Client: The target is a MerR family transcriptional regulator from Clostridioides difficile.

Target sequence: MEKQYFTTGEFAKLCGISKQTLIFYDKIGIFSPEYKDKNNYRYYSVYQYDTLDILQSLREIGMSLEEIKEYIQNRTPQLCVKMLKEEEKKIREKIKN

Starting binder: LRLLKAFLAEALLFTKPGREEVYSQLKKVAELKLELVAKDEEEREEVKEFIKQVDEYQKNKKGAKDYDEVLKARIAAQ

The two are predicted to dock like this:
Amino acid sequence: MEKQYFTTGEFAKLCGISKQTLIFYDKIGIFSPEYKDKNNYRYYSVYQYDTLDILQSLREIGMSLEEIKEYIQNRTPQLCVKMLKEEEKKIREKIKN
Amino acid sequence: LRLLKAFLAEALLFTKPGREEVYSQLKKVAELKLELVAKDEEEREEVKEFIKQVDEYQKNKKGAKDYDEVLKARIAAQ
């Protein structure tokens, strides 16, 4: 993996979302670039790809941005298993119906 | 399915006891999803492939040392 940092536009394209969404996430403190240069340009690390993918996936299943922020800030296997068990319950309910 | 794949990648960064617990739970959820999507052949194949991937991670004891390779592969599949 050769490229280490991406501009906002590059990272948005990589992750399949808009630049405006990334800027919004930074402003509300849920997902921020790894650093900003002397001109305040945002630079995201390639290693932030999975965090954003998790963020977007959790939004897709209906989690609030506040709940997602708490997960991202406190990532533990216990919380991950808890969320997967909640998804398991939803699937079991759909099967019964 | 997107969420399950994202959690699989994240699990690589957990310590071994937690990582193994996540692998087990991922497989349980995916197996139930196969029952839910019985009529969609394309989606069934995607879920079967995910289950195989989790089995491979467990068999090969994938962990933090494998993260860069997995991340590269996930980005390339984009």

Consultant: Every structure and effect here is computed, with outcomes judged from the predicted interface rather than measured.

Client: Is a binder with valine in place of Ala9 and glutamate in place of Gln25 a gain or a loss?

Consultant: A predicted gain, and it becomes the parent. Val9, like the alanine, only grazes target Asp50. Glu25 still rests against target Leu84 and Lys85, but trades a hydrogen bond to Glu88 for a nearby like charge. Lys85 may welcome an acid, though the contacts don't explain the gain.

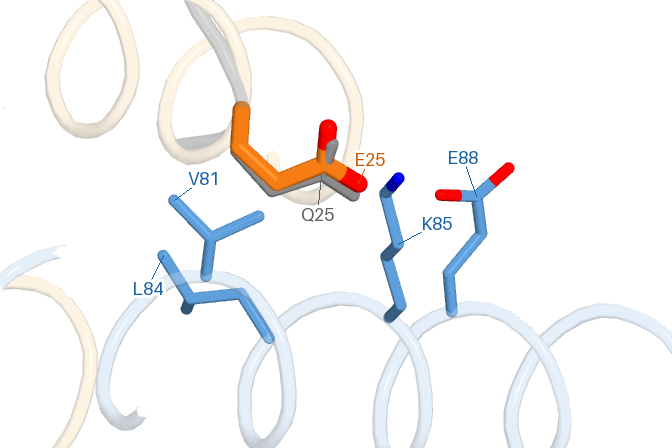
Glutamate in place of Gln25 near target Leu84, Lys85 and Glu88, with the old side chain gray, the new one orange and target residues blue. Each close-up shows one of several predicted models, with close polar atoms joined by dashes; the text counts only contacts that most of the models share.

Client: What do methionine in place of Phe7 and alanine in place of Leu32 do to affinity?

Consultant: They reduce predicted affinity, so the parent stays. Phe7, on the binder's first helix, lies against target Tyr71, Cys80, Met83 and Leu84; methionine misses Tyr71. Ala32, on the second helix, keeps target Arg92 and exchanges Glu88 for Ile91. Both mutations remove hydrophobic bulk, and either could be responsible.

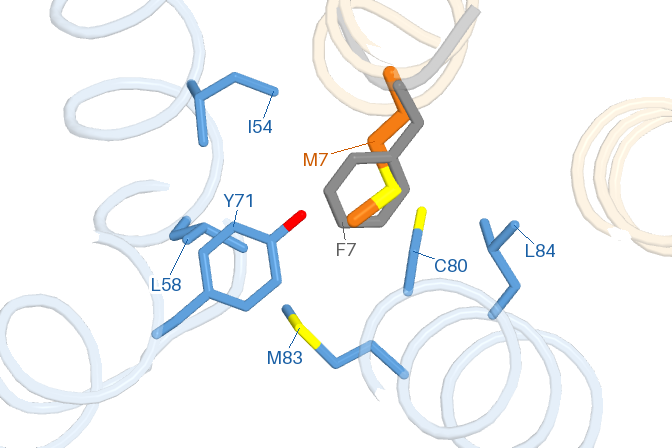
Methionine in place of Phe7 among target Tyr71, Cys80, Met83 and Leu84.

Client: True or false: glutamate in place of Phe7 changes binding very little.

Consultant: False; predicted binding deteriorates sharply, and the mutation is dropped. Glu7 hydrogen-bonds to target Tyr71 and forms a salt bridge with Arg75, but leaves Cys80 and Leu84. The binder's Glu10 also loses its bond to Tyr71. In this parent, the new polar links apparently don't repay what is lost.

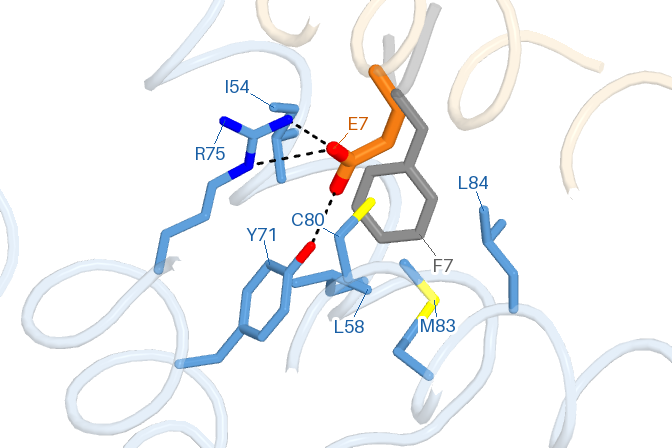
Glutamate in place of Phe7 near target Ile54, Tyr71, Arg75 and Met83.

Client: Do lysine in place of Phe7 and glutamate in place of Pro17 do anything to binding?

Consultant: Yes, they weaken it greatly in the prediction, and neither is kept. Lys7 retains target Cys80, Met83 and Leu84 and hydrogen-bonds to Tyr71, while binder position 17 makes no lasting contact either way. A positive charge in a greasy pocket near target Arg75 may be costly, but it isn't tested alone.

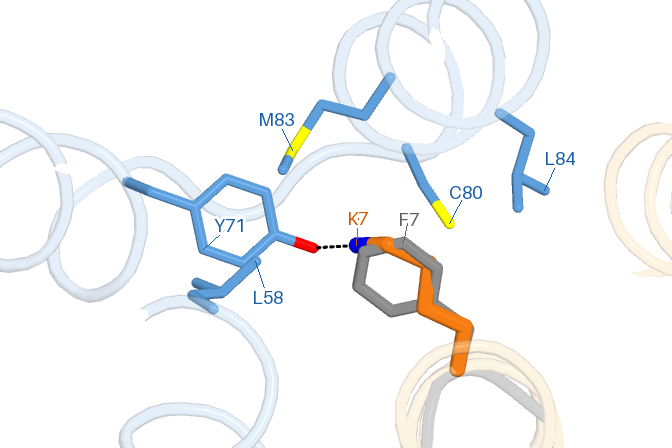
Lysine in place of Phe7 beside target Tyr71, Cys80, Met83 and Leu84.

Client: Is histidine in place of Arg74 a gain or a loss?

Consultant: A computed gain, making this the new parent. In the binder's fourth helix, arginine forms salt bridges with target Asp50 and Asp53. Histidine gives those up, hydrogen-bonds to Asp53 and stays against Tyr49. A compact ring may fit here better than a long, flexible chain, although the contacts alone wouldn't suggest an improvement.

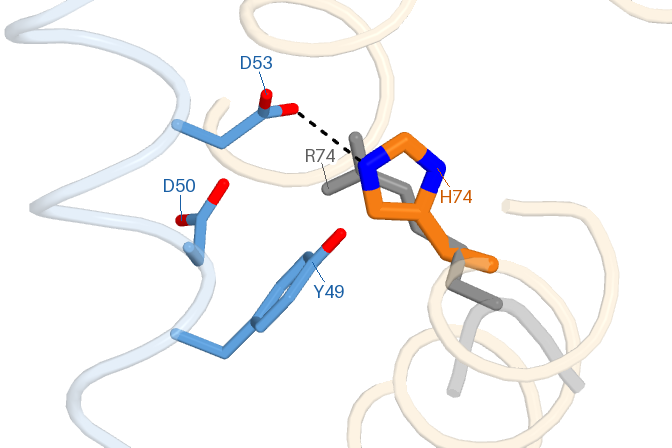
Histidine in place of Arg74 beside target Tyr49, Asp50 and Asp53.

Client: What happens to affinity with methionine in place of Leu3, histidine in place of Ala6, leucine in place of Phe7 and tryptophan in place of Arg19?

Consultant: Predicted affinity falls steeply, and the parent stands. The mutant has no reliable bound arrangement, so its contacts can't be read. In the parent, Leu3 meets target Ser57, Leu58 and Ile61, Ala6 sits against Asp53 and Ile54, and Arg19 only skims Pro77. Histidine might crowd alanine's small space, but four mutations leave the cause open.

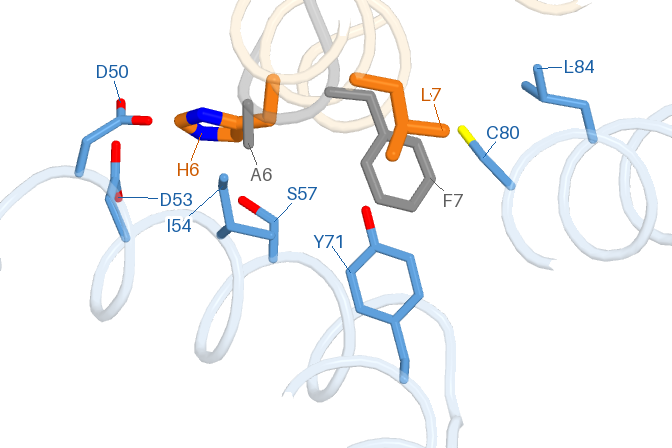
Leucine in place of Phe7 and histidine in place of Ala6, with target Asp53, Ile54, Tyr71 and Cys80.

Client: True or false: leucine in place of both Val9 and Glu25 makes little difference.

Consultant: False; modelled binding is far worse, so both are discarded. Leu9 still touches target Asp50. Leu25 adds target Val81 and removes the like charge beside Glu88, yet the binder's Val22 and Val29 lose target Pro77 and Leu84, respectively. The second helix may sit less well.

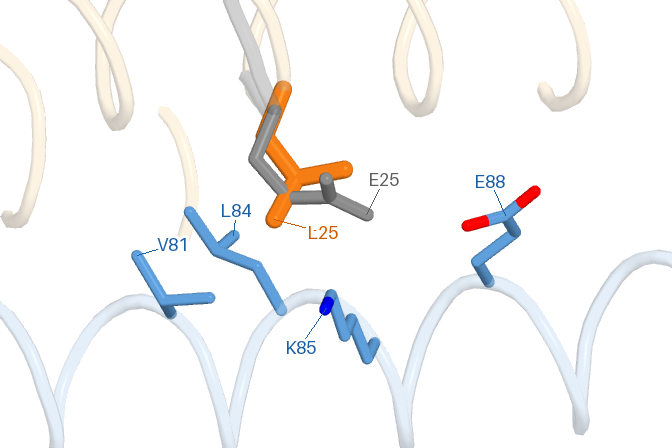
Leucine in place of Glu25 near target Val81, Leu84, Lys85 and Glu88.

Client: Does binding respond to methionine in place of Leu3, tyrosine in place of Val9, aspartate in place of Glu25 and methionine in place of His74?

Consultant: Yes, it is predicted to weaken greatly, and none is retained. Met3 leaves target Ser57 and Leu58 and reaches Met83, Tyr9 hardly meets Asp50, and Met74 cannot make histidine's bond to Asp53. Asp25 gains a salt bridge with target Lys85, which apparently can't rescue the combination.

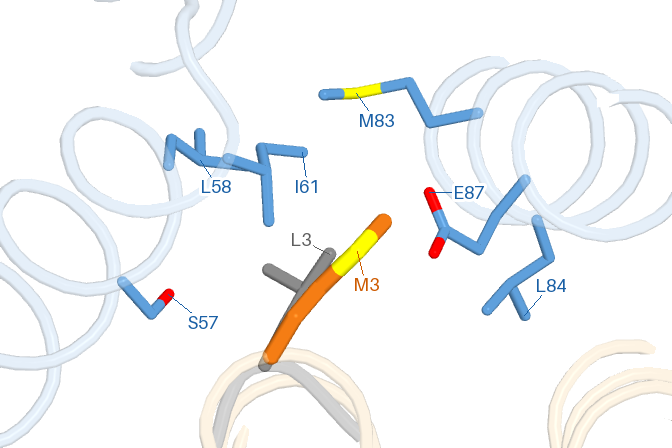
Methionine in place of Leu3 near target Ser57, Leu58, Ile61 and Met83.

Client: Gain or loss: glutamine in place of Glu10, isoleucine in place of Arg19, glutamine in place of Glu25 and valine in place of Leu71?

Consultant: A large predicted loss, leaving the parent unchanged. Gln10 turns a salt bridge with target Arg75 into a hydrogen bond, Ile19 makes no lasting contact, and Gln25 regains its bond to Glu88. The shorter Val71 loses target Tyr47, and binder His74 lets go of Asp53. A loosened fourth helix is one plausible cause.

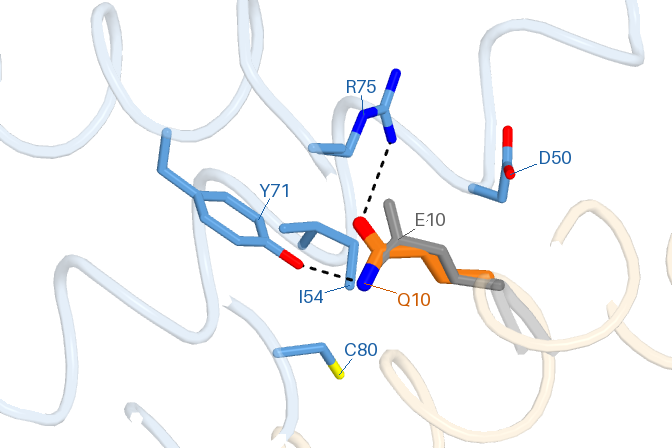
Glutamine in place of Glu10 beside target Ile54, Tyr71 and Arg75.

Client: How is affinity affected by tyrosine in place of Glu25, methionine in place of Leu36, isoleucine in place of Asp68 and methionine in place of Leu71?

Consultant: Computed affinity drops heavily, so we keep the parent. Tyr25 adds target Val81 and Met71 adds Asp50, but Met36 loses Ile95. Ile68 loses target Met1 and, having no polar group, the hydrogen bond to Tyr47. Those losses may outweigh the added packing.

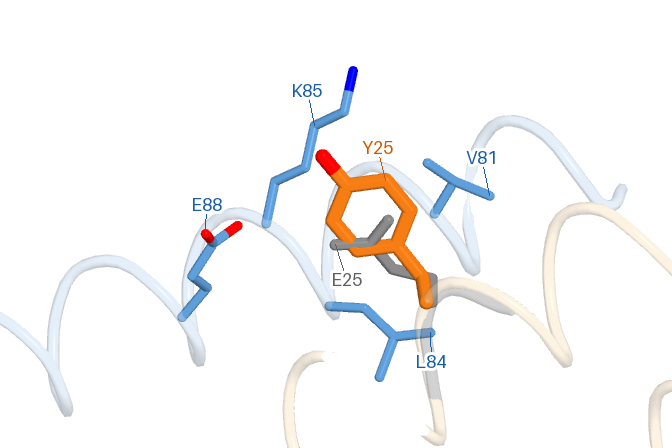
Tyrosine in place of Glu25 near target Val81, Leu84, Lys85 and Glu88.

Client: True or false: proline in place of Val9 and histidine in place of Glu25 leave binding much the same.

Consultant: False; binding is expected to be much poorer, and the mutant is set aside. Pro9 withdraws from target Asp50, binder Ala6 loses Asp53, and His25 picks up Val81. Proline lacks the backbone hydrogen a helix needs and may distort the first helix, though histidine could contribute.

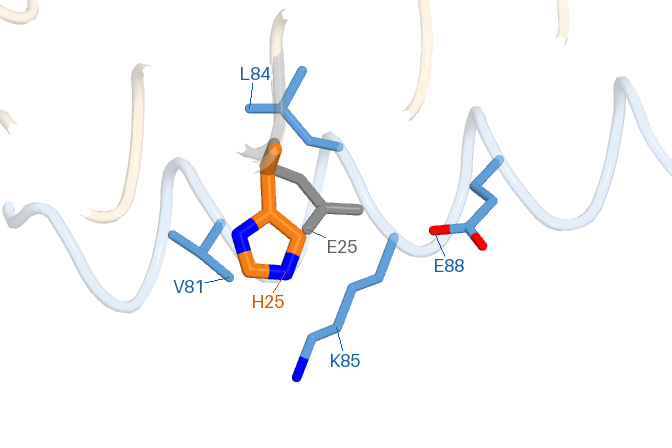
Histidine in place of Glu25 near target Val81, Leu84, Lys85 and Glu88.

Client: Is there any effect from methionine in place of Phe7, glutamine in place of Glu25, and alanine in place of both Leu32 and Lys72?

Consultant: Yes, predicted binding weakens, and the parent remains. Met7 holds only target Ile54 and Cys80, Ala32 again swaps Glu88 for Ile91, and Ala72 scarcely reaches Met1. Gln25 recovers its bond to target Glu88, but that seemingly doesn't offset the trimmed side chains.

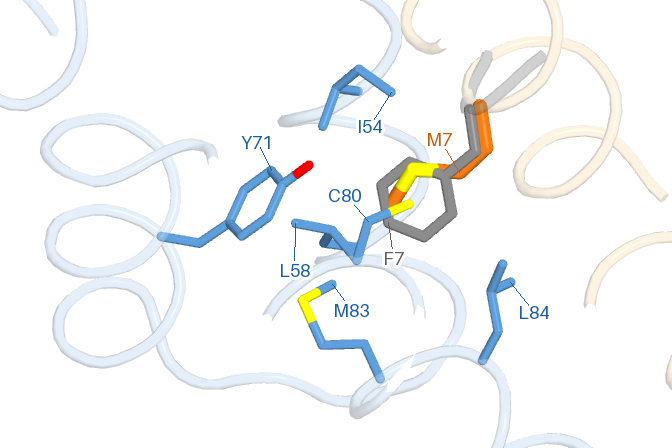
Methionine in place of Phe7 among target Ile54, Tyr71, Cys80 and Leu84.

Client: Is aspartate in place of Glu31 a gain or a loss?

Consultant: A modelled loss, so Glu31 stays. Neither residue holds a contact with the target. Aspartate is less comfortable in helices, so the effect may come through the binder's own shape; direct contacts don't explain it.

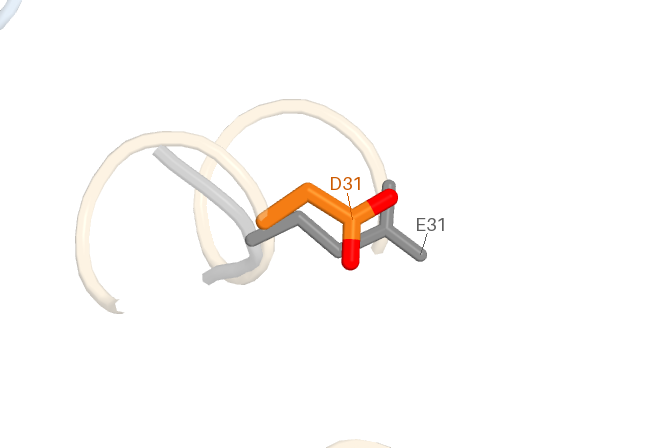
Aspartate in place of Glu31, with no target residue close enough to draw.

Client: What do glutamate in place of Phe7, serine in place of Ala11, glutamate in place of Lys72 and asparagine in place of Gln78 do to affinity?

Consultant: They raise predicted affinity, and all four enter the parent. Glu7 bonds to target Tyr71 and Arg75, taking over from binder Glu10, and this time keeps Cys80. Ser11 brushes target Arg75, and Glu72 stays on Met1. At the binder's tip, Asn78 hydrogen-bonds to target Tyr49 and Asp53, where glutamine merely leaned on Tyr49. Glu7 alone hurt an earlier parent, so its surroundings seem to matter, and no single mutation can be credited.

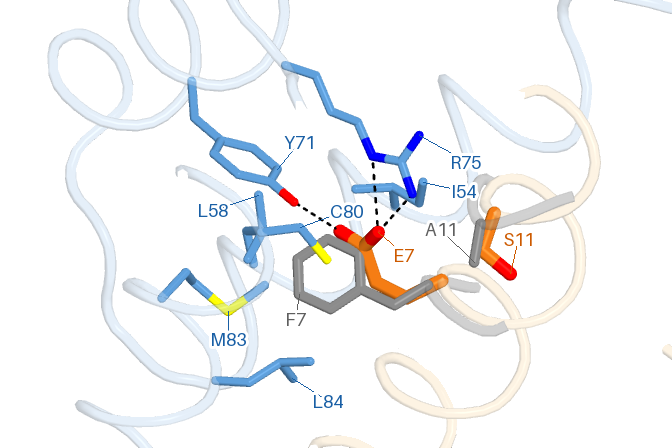
Glutamate in place of Phe7 and serine in place of Ala11 near target Tyr71, Arg75, Cys80 and Met83.

Client: True or false: alanine in place of Glu10, proline in place of Glu25, valine in place of Leu26 and tyrosine in place of Leu32 hardly alter binding.

Consultant: False; computed binding deteriorates badly, and none carries forward. Ala10 keeps a backbone bond to target Asp50 but loses Ile54 and Arg75. Pro25 loses target Lys85 and may kink the second helix, while Val26 nearly leaves Leu84. Tyr32 adds target Ile95, apparently too little to compensate.

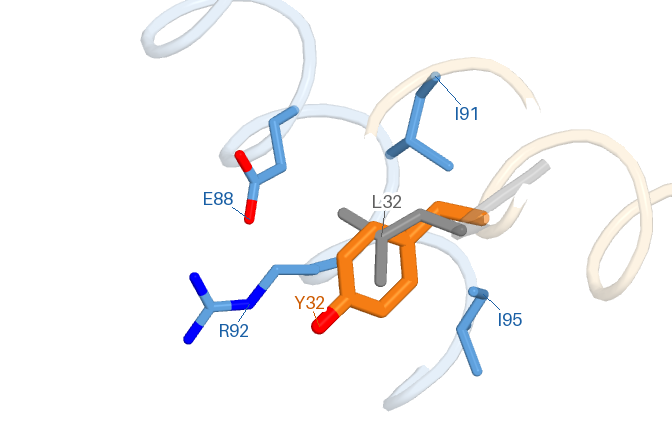
Tyrosine in place of Leu32 beside target Glu88, Ile91, Arg92 and Ile95.

Client: Do lysine in place of Ala6 and leucine in place of Glu7 do anything to binding?

Consultant: Yes, they severely weaken predicted binding, so the parent is retained. No dependable bound structure emerges. Leucine cannot make glutamate's bonds to target Tyr71 and Arg75, and lysine may be too large against Asp53 and Ile54. Both mutants that enlarge position 6 also carry Leu7, so the effects can't be separated.

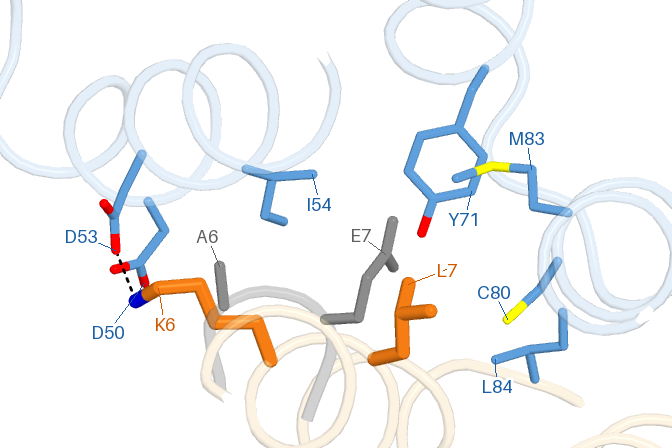
Leucine in place of Glu7 and lysine in place of Ala6, with target Asp53, Ile54, Tyr71 and Met83.

Client: Which design is best overall?

Consultant: The current parent, carrying Glu7, Val9, Ser11, Glu25, Glu72, His74 and Asn78. Its interface is confidently modelled, and its predicted binding is far better than the starting binder's.

Final sequence: LRLLKAELVESLLFTKPGREEVYSELKKVAELKLELVAKDEEEREEVKEFIKQVDEYQKNKKGAKDYDEVLEAHIAAN

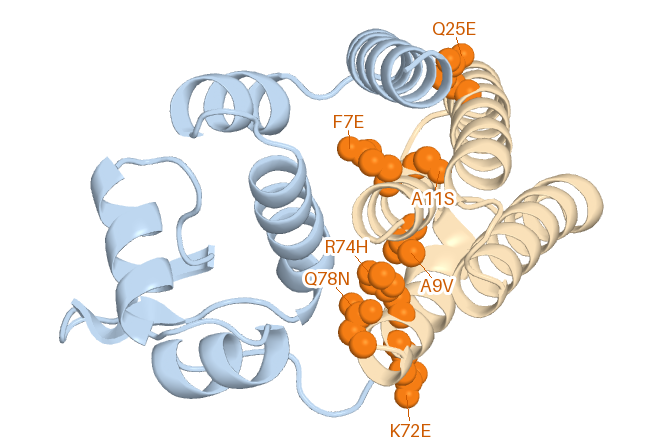
The final complex, with the target pale blue, the binder pale orange and side chains that differ from the start as orange spheres.

Client: What does this target want from a binder?

Consultant: The predictions favor three contact regions, though most preferences come from combined mutations. On the binder's first helix, they favor Leu3 against target Leu58 and Met83, a small residue at 6 against Ile54, and Val9 beside Asp50. An acid at binder position 7 or 10 pairs with target Arg75 and Tyr71. Position 7 suits phenylalanine or, in the right company, glutamate.

On the second helix, they favor hydrophobic side chains at 22, 26, 29, 32 and 36, covering the target from Pro77 to Ile95, with Glu25 beside target Lys85. Near the binder's end, they favor Asp68 and Leu71 against target Tyr47, with compact hydrogen-bonders, His74 and Asn78, at Tyr49 and Asp53.

They disfavor mutants with prolines inside the contacting helices, bulk at 6, methionine, leucine or lysine at 7, or aspartate at 31. An added salt bridge or extra packing does not by itself promise better predicted binding.